# Side-chain preferences of a minibinder against a TIM barrel protein

A phenylalanine projects from one helix of the target, offering an aromatic surface within a site otherwise rich in charged and polar side chains. The target is a TIM barrel protein from unclassified Caldilineaceae, and the sequence used here may represent a single domain of it. Its partner is a helical minibinder of 69 residues.

Target sequence: MESRLDQIRIGNAPCSWGTLEFGSLKDDRISWDTMIDELAEAGYTGTELGDWGFFPTDPHHLAAALAERSLDMTGAYVGTRLEDATQQAEIVEHNLMIARQLRAVADLNHQDHAPFLVIAADNGSDPVRIQNAGRIIPDMELEDDLWPVLGETVNRIAVAARDEAGIASVVHFHAAGWIETPREIDRLLEYVGDHVNLVFDTGHFALGAGRADTVLATMDRLASRIGYVHFKDWSSRLAAEVAEAELDYFQAVAKGVFCELGQGDVDFPAVRDWLLRTGYTGYVTVEQDVVAGLGSPFESAQRNRRYLADIGFVN

Starting binder sequence: MEMTLEELYDLLAEISDEFFEGGGESKEDYLDMFDERMADLKERNPQRYYYLYRSFLYYYAIYEVLEEQ

Co-folded model of the target and the binder:
């Protein structure tokens, strides 16, 4: 095999079409079937699930729709209050329901790529974390006695998904949640078992670290714990404006701190080389939050896919 | 007979339009209106509630950043 880039496939996610967290609340919301038509036309071969209820919840219906477009189901992001012991049983059950959907769709379509359950802490509940996303200091971190609770919740989710649905789990560190900074990522790994790995999101890592030039070194250091990769870019220039104006996380996203691939500071050619060097296979998923001034989500998704083709991704 | 995700987003849009057309100005009042309107959902399905709360926060942020004078 002359190039291993042909063993890496490129997916996207409904959030790139603004379907919930970062989408329009008005009548111009995109329908799920138009979204996957555009995703396939833009050259992506897989999709994450998005929020429960955006795609058909009947797995036969969803599997058929994906198969008609030659698309794989690649995973589902599920953000919950992982640190809240009083919700733990309900959180585990909710994640397991979604994992069963992932398994069912993958089996119906005979996928050669197993989807991931993407576990995340909630990013909308703590006003200090929301206000200070991208500039977290140690006094803002989750209380020490809650880290074992968070870890137990993650571990229970992952065991349930694996044992009852045959779905592997990864944790997504994410701005405005309890696992944002490099220090918090390392702390998480102290409390979760070897059966749980990370999805490494390049943009969220850069935001949480406050710089993009440590992305590659961190991916090298954590290589044995990275099971999945999200491509997101990040602008240090806009992050500096956000910090100076004391904008919160949602305002930062609205201003475009997560920019189109190649427009920010993440060194995607170096990350590509890391994928080759480590023998990575399967999916890399692009996520581009909807930002005013980028035109349609479809056009943005096309530019992102073209950028990846320009740096050598062929699938 | 629970509301669909689309019906919930229609409700969020309705709440937001009511707030801004009513001359609402503070983020605190905006979030209070959400909490009042969504109290039953929070009790019945807290996972869905928190998910929608994030969308509601973002909608205010778009208004504040993009419509700022």
């Amino acid at each position: 095999m002359e190039s291993r880039l042909d063993q890496i496939r490129i997916g996207n996610a409904p959030c790139s079409w603004g379907t919930l967290e970062f989408g329009s609340l008005k009548d111009d919301r995109i329908s799920w079937d138009t979204m996957i038509d555009e995703l396939a036309e833009a050259g992506y071969t897989g999709t994450e699930l998005g929020d429960w209820g955006f795609f058909p919840t009947d797995p036969h219906h969803l599997a058929a729709a994906l198969a008609e477009r030659s698309l794989d189901m690649t995973g589902a992001y599920v953000g919950t209050r992982l640190e809240d012991a009083t919700q733990q049983a309900e959180i585990v059950e909710h994640n397991l329901m979604i994992a069963r959907q992932l398994r069912a769709v993958a089996d119906l379509n005979h996928q050669d790529h197993a989807p991931f359950l993407v576990i995340a802490a909630d990013n909308g509940s703590d006003p200090v974390r929301i206000q200070n996303a991208g500039r977290i200091i140690p006094d803002m971190e989750l209380e020490d006695d809650l880290w074992p609770v968070l870890g137990e919740t993650v571990n229970r989710i992952a065991v349930a998904a694996r044992d009852e649905a045959g779905i592997a789990s990864v944790v997504h560190f994410h701005a405005a949640g309890w696992i944002e900074t490099p220090r918090e990522i390392d702390r998480l790994l102290e409390y979760v078992g070897d059966h749980v790995n990370l999805v490494f999101d390049t943009g969220h890592f850069a935001l949480g670290a406050g710089r993009a030039d440590t992305v590659l070194a961190t991916m090298d250091r954590l290589a044995s714990r990275i099971g999945y990769v999200h491509f997101k870019d990040w602008s240090s220039r806009l992050a500096a404006e956000v910090a100076e104006a004391e904008l919160d996380y949602f305002q930062a996203v609205a201003k475009g701190v997560f920019c189109e691939l190649g427009q920010g500071d993440v060194d995607f050619p170096a990350v590509r080389d890391w994928l080759l060097r480590t023998g990575y296979t399967g999916y890399v998923t692009v996520e581009q939050d909807v930002v005013a001034g980028l035109g349609s989500p479809f056009e943005s998704a096309q530019r992102n896919r073209r950028y990846l083709a320009d740096i050598g991704f062929v699938n | 007979m629970e509301m669909t995700l689309e019906e919930l987003y229609d409700l969020l849009a309705e709440i937001s339009d009511e707030f801004f057309e009513g001359g609402g100005e503070s983020k605190e009042d905006y979030l209070d209106m959400f909490d009042e309107r969504m109290a039953d959902l929070k009790e019945r399905n807290p996972q869905r509630y928190y998910y929608l709360y994030r969308s509601f926060l973002y909608y205010y942020a778009i208004y504040e950043v993009l419509e700022e004078q």

That phenylalanine is Phe250, and the third helix of the starting binder lies across it. The binder's first helix meets target Leu25, Lys26 and Arg29, while its second reaches target Asp248. All structures and binding outcomes described here come from computation, and none has been measured. Each mutant is built from the incumbent, the best design up to that point, and is compared with it.

## 1. Gln47Phe

Gln47, on the binder's third helix, forms a hydrogen bond with target Gln87. With phenylalanine in its place, the modelled interface improves greatly, and the mutant becomes the incumbent.

The ring settles against target Thr80, Glu90, Ile91 and His94. Burying nonpolar surface in this patch probably repays the loss of both the original hydrogen bond and one between binder Tyr51 and target Asp51.

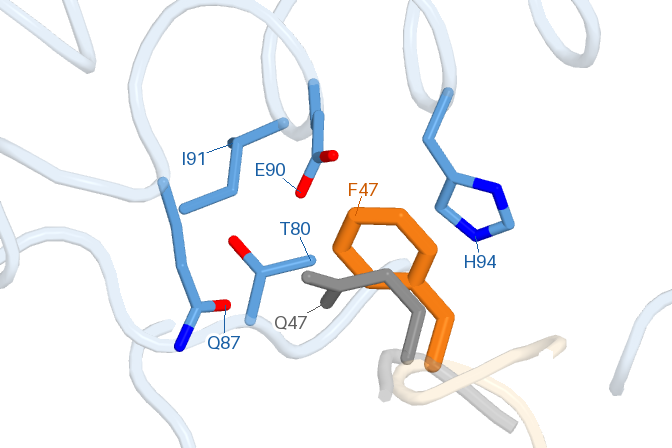
Gln47Phe, with the old side chain in gray, the new one in orange, and target Thr80, Gln87, Glu90, Ile91 and His94 in blue. Each close-up shows one of several predicted models, with close polar atoms joined by dashes; the text counts only contacts that most of the models share.

## 2. Glu6Ala and Arg54Ser

This mutant shortens binder Glu6, which forms a salt bridge with target Arg29, and binder Arg54, which in the incumbent rests on target Phe250. Predicted binding is far weaker, and neither substitution is kept.

The binder can no longer be placed reliably on the target. Losing the charge pair, the long arginine side chain or both could be responsible, but their effects cannot be separated here.

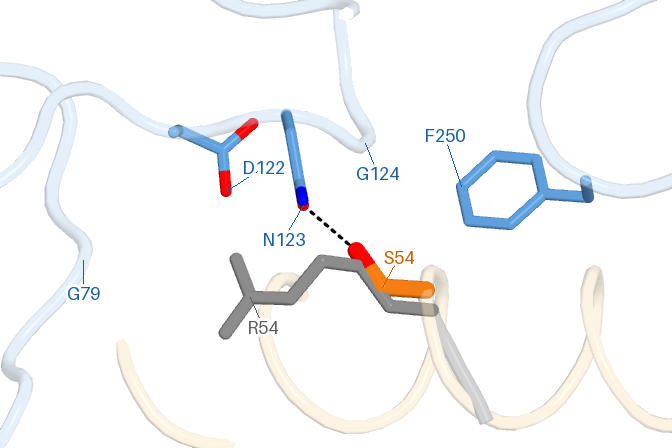
Arg54Ser, shown with target Gly79, Asp122, Asn123, Gly124 and Phe250.

## 3. Val65Ile

Near the end of the third helix, binder Val65 touches target Ala254 and Lys255. Isoleucine, larger by one carbon, underperforms in silico, so valine stays.

The new side chain reaches the same partners, but binder Tyr58 loses contact with target Ala254. The added bulk may disturb the neighbouring packing.

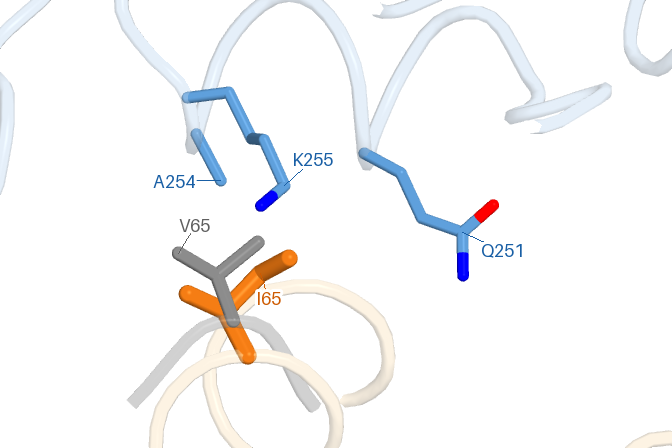
Val65Ile beside target Gln251, Ala254 and Lys255.

## 4. Phe47Lys

Lysine replaces the binder ring that lies against target Thr80, Glu90, Ile91 and His94. The modelled interface deteriorates sharply, and Phe47 is retained.

No dependable arrangement of the complex emerges. Although lysine could in principle pair with target Glu90, the comparison of glutamine, phenylalanine and lysine suggests that this patch prefers a broad nonpolar face to a flexible chain with a polar tip.

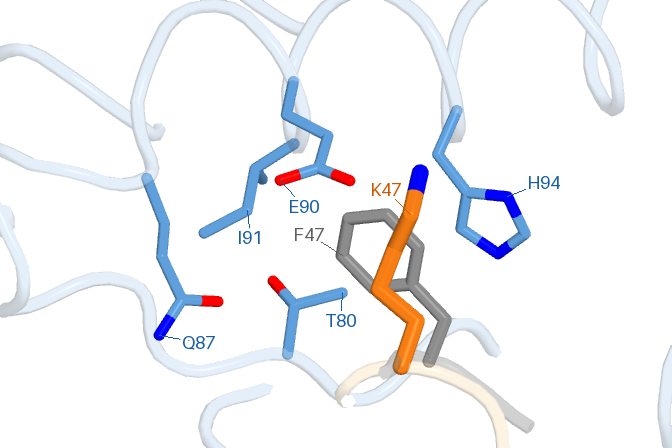
Phe47Lys among target Thr80, Gln87, Glu90, Ile91 and His94.

## 5. Asp17Ile

On the binder's first helix, Asp17 makes a salt bridge with target Lys26. Substituting isoleucine gives weaker predicted binding, and the incumbent stands.

Ile17 leans on target Leu25 instead. This nonpolar contact apparently does not make up for removing a carboxylate from the neighbourhood of a lysine.

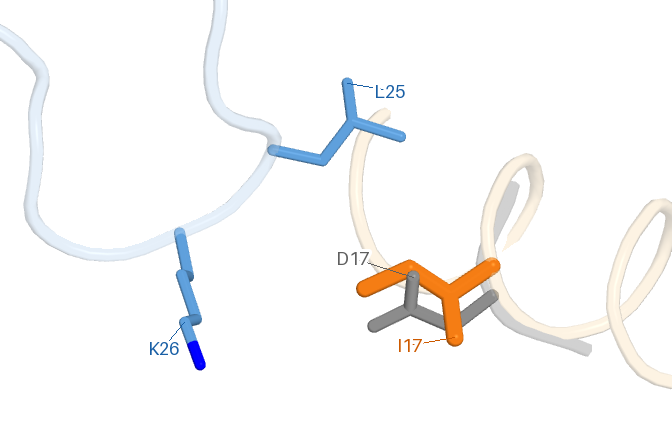
Asp17Ile with target Leu25 and Lys26.

## 6. Tyr51Glu

Binder Tyr51, on the third helix, sits against target Asp51 and is changed to glutamate. The mutant outperforms the incumbent in silico and takes its place.

Glu51 still touches target Asp51, bringing negative charges together, and binder Arg54 loses its contact with target Phe250. Both changes would ordinarily be thought unfavourable, so the contacts do not explain the gain.

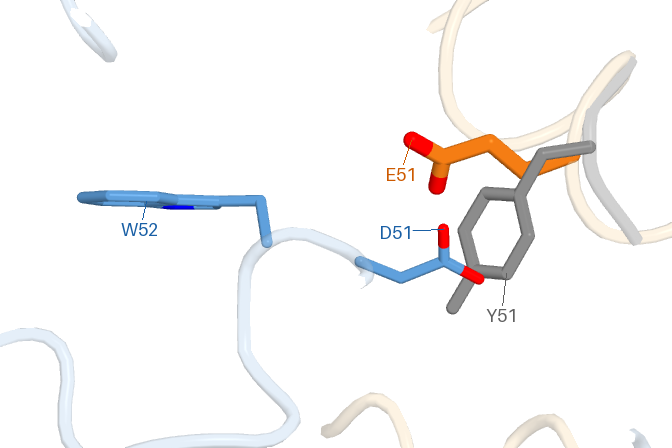
Tyr51Glu next to target Asp51 and Trp52.

## 7. Tyr58Met

Methionine is substituted for Tyr58, a third-helix residue that contacts target Phe250, Val253 and Ala254 and hydrogen-bonds to the backbone of target Val290. Predicted binding is essentially unchanged, and the incumbent keeps its tyrosine.

Met58 preserves the nonpolar contacts and also touches target Glu21, but makes no hydrogen bond to Val290. Reaching across this surface therefore seems to matter more than having a ring or a hydroxyl.

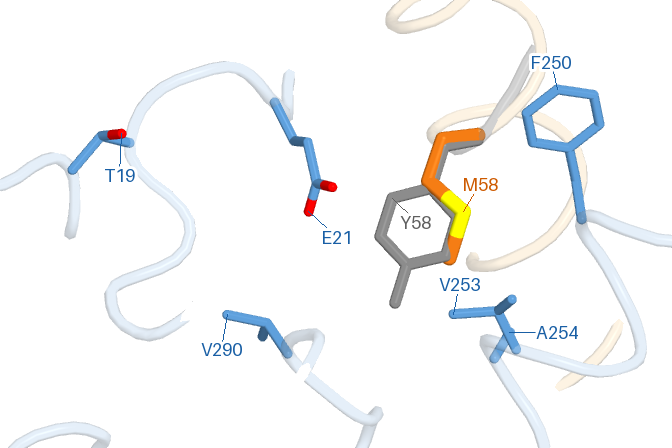
Tyr58Met amid target Thr19, Glu21, Phe250, Val253, Ala254 and Val290.

## 8. Asp17Glu, Arg48Leu and Tyr59Arg

Three binder positions change together. In the current incumbent, Asp17 has no persistent partner, Arg48 hydrogen-bonds to the backbone of target Trp52, and Tyr59 lies along target Leu20, Glu21 and Phe22. The modelled interface deteriorates, and all three substitutions are dropped.

Neither Glu17 nor Leu48 holds a lasting contact, and Arg59 meets target Leu25. Binder Tyr9 and Ala13 gain contacts with target Gly23 and Ser24, respectively. The lost hydrogen bond and the lost tyrosine packing are both plausible costs, though neither is tested alone.

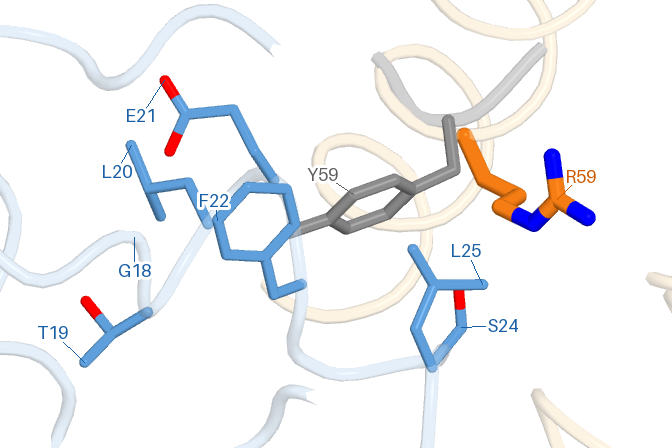
Tyr59Arg alongside target residues including Leu20, Glu21, Phe22 and Leu25.

## 9. Ala61Gln

The methyl group of binder Ala61, on the third helix, fits against target Phe250 and Gln251. With glutamine here, the mutant underperforms by a wide margin in silico and is set aside.

Its position on the target is too uncertain for contacts to be assigned. A likely reason is that the helix approaches the target too closely at this point to accommodate a longer side chain.

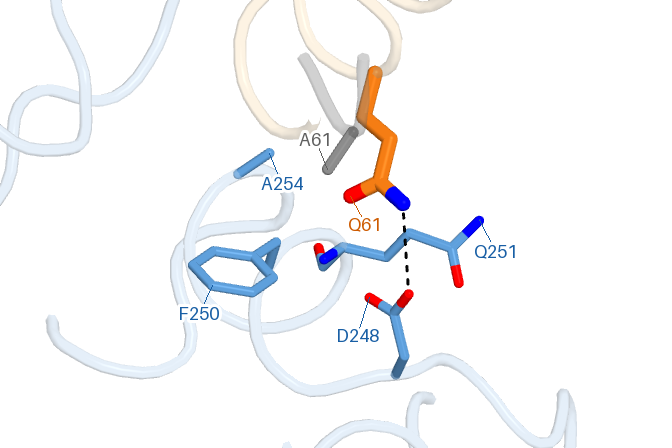
Ala61Gln facing target Asp248, Phe250, Gln251 and Ala254.

## 10. Tyr58Val

Binder Tyr58, which spans target Phe250, Val253 and Ala254 and bonds to the Val290 backbone, is now exchanged for valine. Predicted binding is much weaker, leaving the incumbent in place.

Val58 reaches only target Phe250. Since methionine also gives up the hydrogen bond and is tolerated, the penalty more probably reflects valine's short reach, perhaps compounded by the poor fit of a β-branched residue in a helix.

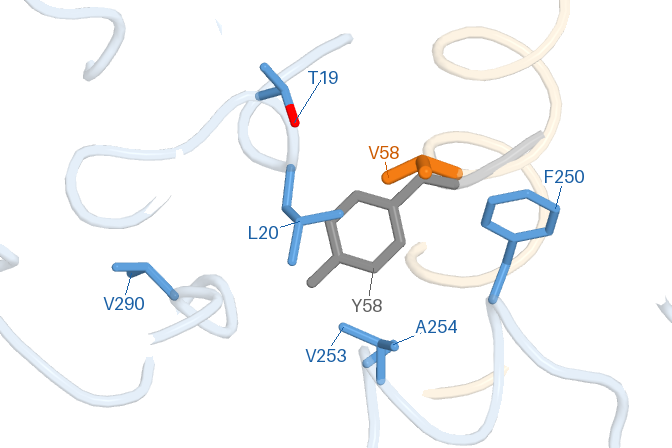
Tyr58Val with target Thr19, Leu20, Phe250, Val253, Ala254 and Val290.

## 11. Glu64Lys

This substitution reverses the charge of binder Glu64, a third-helix residue hydrogen-bonded to target Gln251. The mutant performs about as well as the incumbent in silico and does not displace it.

Lys64 only grazes Gln251, which suggests that the hydrogen bond contributes little.

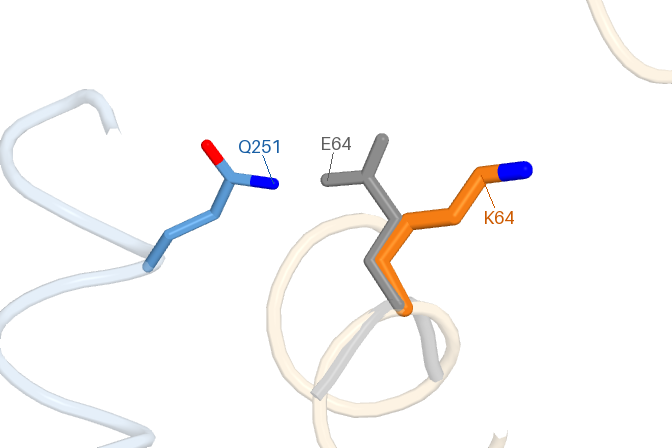
Glu64Lys near target Gln251.

## 12. Tyr50Asp and Glu64Lys

Binder Tyr50, also on the third helix, makes only glancing contact with target Arg81, Gln87, Asp122 and Ser125. It becomes aspartate, while lysine again replaces Glu64, the hydrogen-bond partner of target Gln251. The modelled interface improves, and both substitutions are carried forward.

Asp50 forms a salt bridge with target Arg81, despite lying near the like charge of target Asp122, and Lys64 again just brushes Gln251. Because Glu64Lys alone is neutral in the same background, the gain probably comes from Asp50 and its charge pair.

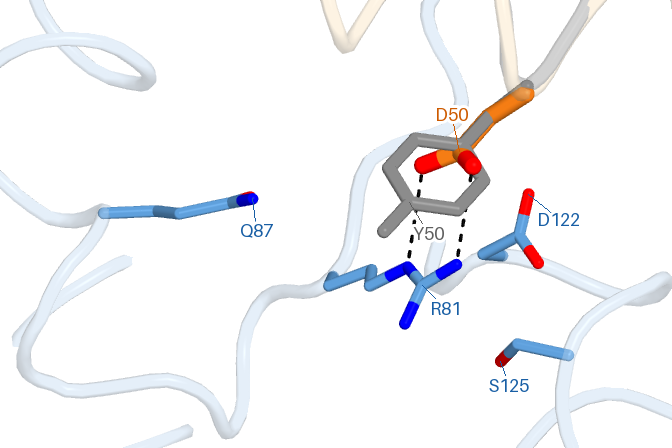
Tyr50Asp surrounded by target Arg81, Gln87, Asp122 and Ser125.

## 13. Tyr53Lys, Tyr58Arg and Tyr59Met

Three tyrosines of the binder's third helix are replaced at once. In the incumbent, Tyr53 rests on target Gly124, Tyr58 on target Phe250, Val253 and Ala254, and Tyr59 on target Gly23. Predicted binding is stronger, making this mutant the incumbent.

Arg58 extends along target Leu20, Glu21 and Phe250 and forms a salt bridge with Glu21. Met59 covers target Phe22, Gly23 and Ser24, Lys53 scarcely reaches Gly124, and binder Val65 gains a contact with target Ala292. Arginine may supply both the length that position 58 appears to need and a complementary charge, but the gain can be assigned only to the set.

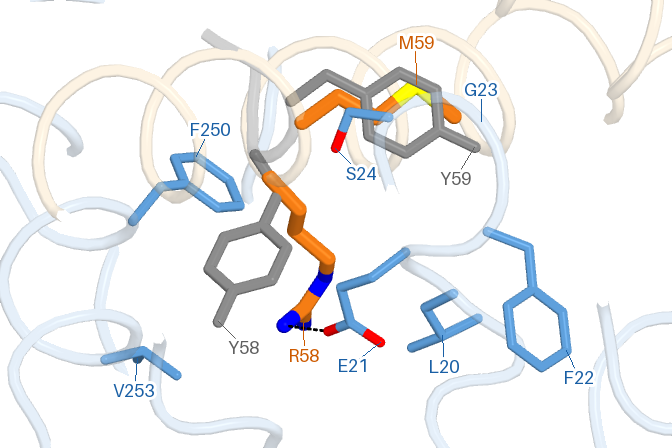
Tyr58Arg and Tyr59Met with target Leu20, Glu21, Phe22, Gly23, Ser24, Phe250 and Val253.

## 14. Arg54Lys

Binder Arg54 now pairs with target Asp122 and lies against Asn123 and Gly124 in the same loop. A lysine here leaves predicted binding about level, and arginine is retained.

Lys54 keeps the salt bridge and the loop contacts and adds target Phe250, while binder Leu57 loses touch with target Gly124. Either long, positively charged side chain appears to serve.

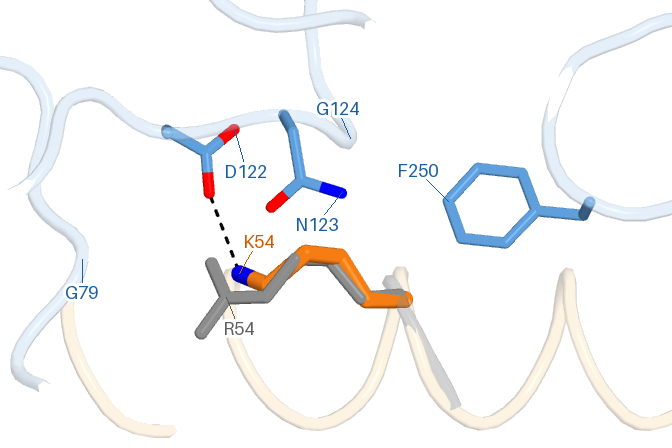
Arg54Lys beside target Gly79, Asp122, Asn123, Gly124 and Phe250.

## The resulting design and the preferences of the site

The best design overall is mutant 13, which far outperforms the starting binder in silico and has a confidently modelled interface. It carries Gln47Phe, Tyr50Asp, Tyr51Glu, Tyr53Lys, Tyr58Arg, Tyr59Met and Glu64Lys.

Final binder sequence: MEMTLEELYDLLAEISDEFFEGGGESKEDYLDMFDERMADLKERNPFRYDELKRSFLRMYAIYKVLEEQ

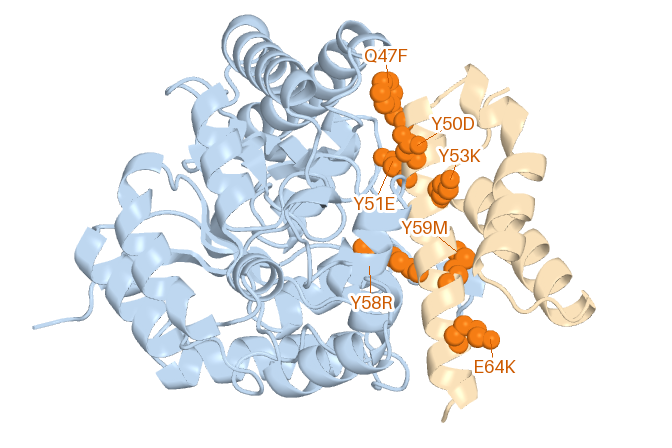
The whole final complex, with the target in pale blue, the binder in pale orange and the side chains that differ from the start as orange spheres.

The predictions favour an interface carried mainly by the binder's third helix, with side-chain size matched to each part of the site. Position 47 does best with an aromatic ring against target Thr80, Glu90, Ile91 and His94. Around target Phe250, the preference is for a long side chain at binder position 58, whether tyrosine, methionine or arginine, and a small one at 61. Valine is preferred to isoleucine at 65.

Complementary charges accompany this packing in the favoured design: aspartate at 50 for target Arg81, arginine or lysine at 54 for target Asp122, and arginine at 58 for target Glu21, the last supported only in combination with Lys53 and Met59. Glutamate is favoured over tyrosine at 51 for reasons that remain unclear, and position 64 accepts either charge.

Predicted binding suffers most with lysine at 47, valine at 58, glutamine at 61 or the joint removal of Glu6 and Arg54. Isoleucine at 17 or 65 and the combination of Glu17, Leu48 and Arg59 carry smaller predicted penalties and are also best avoided.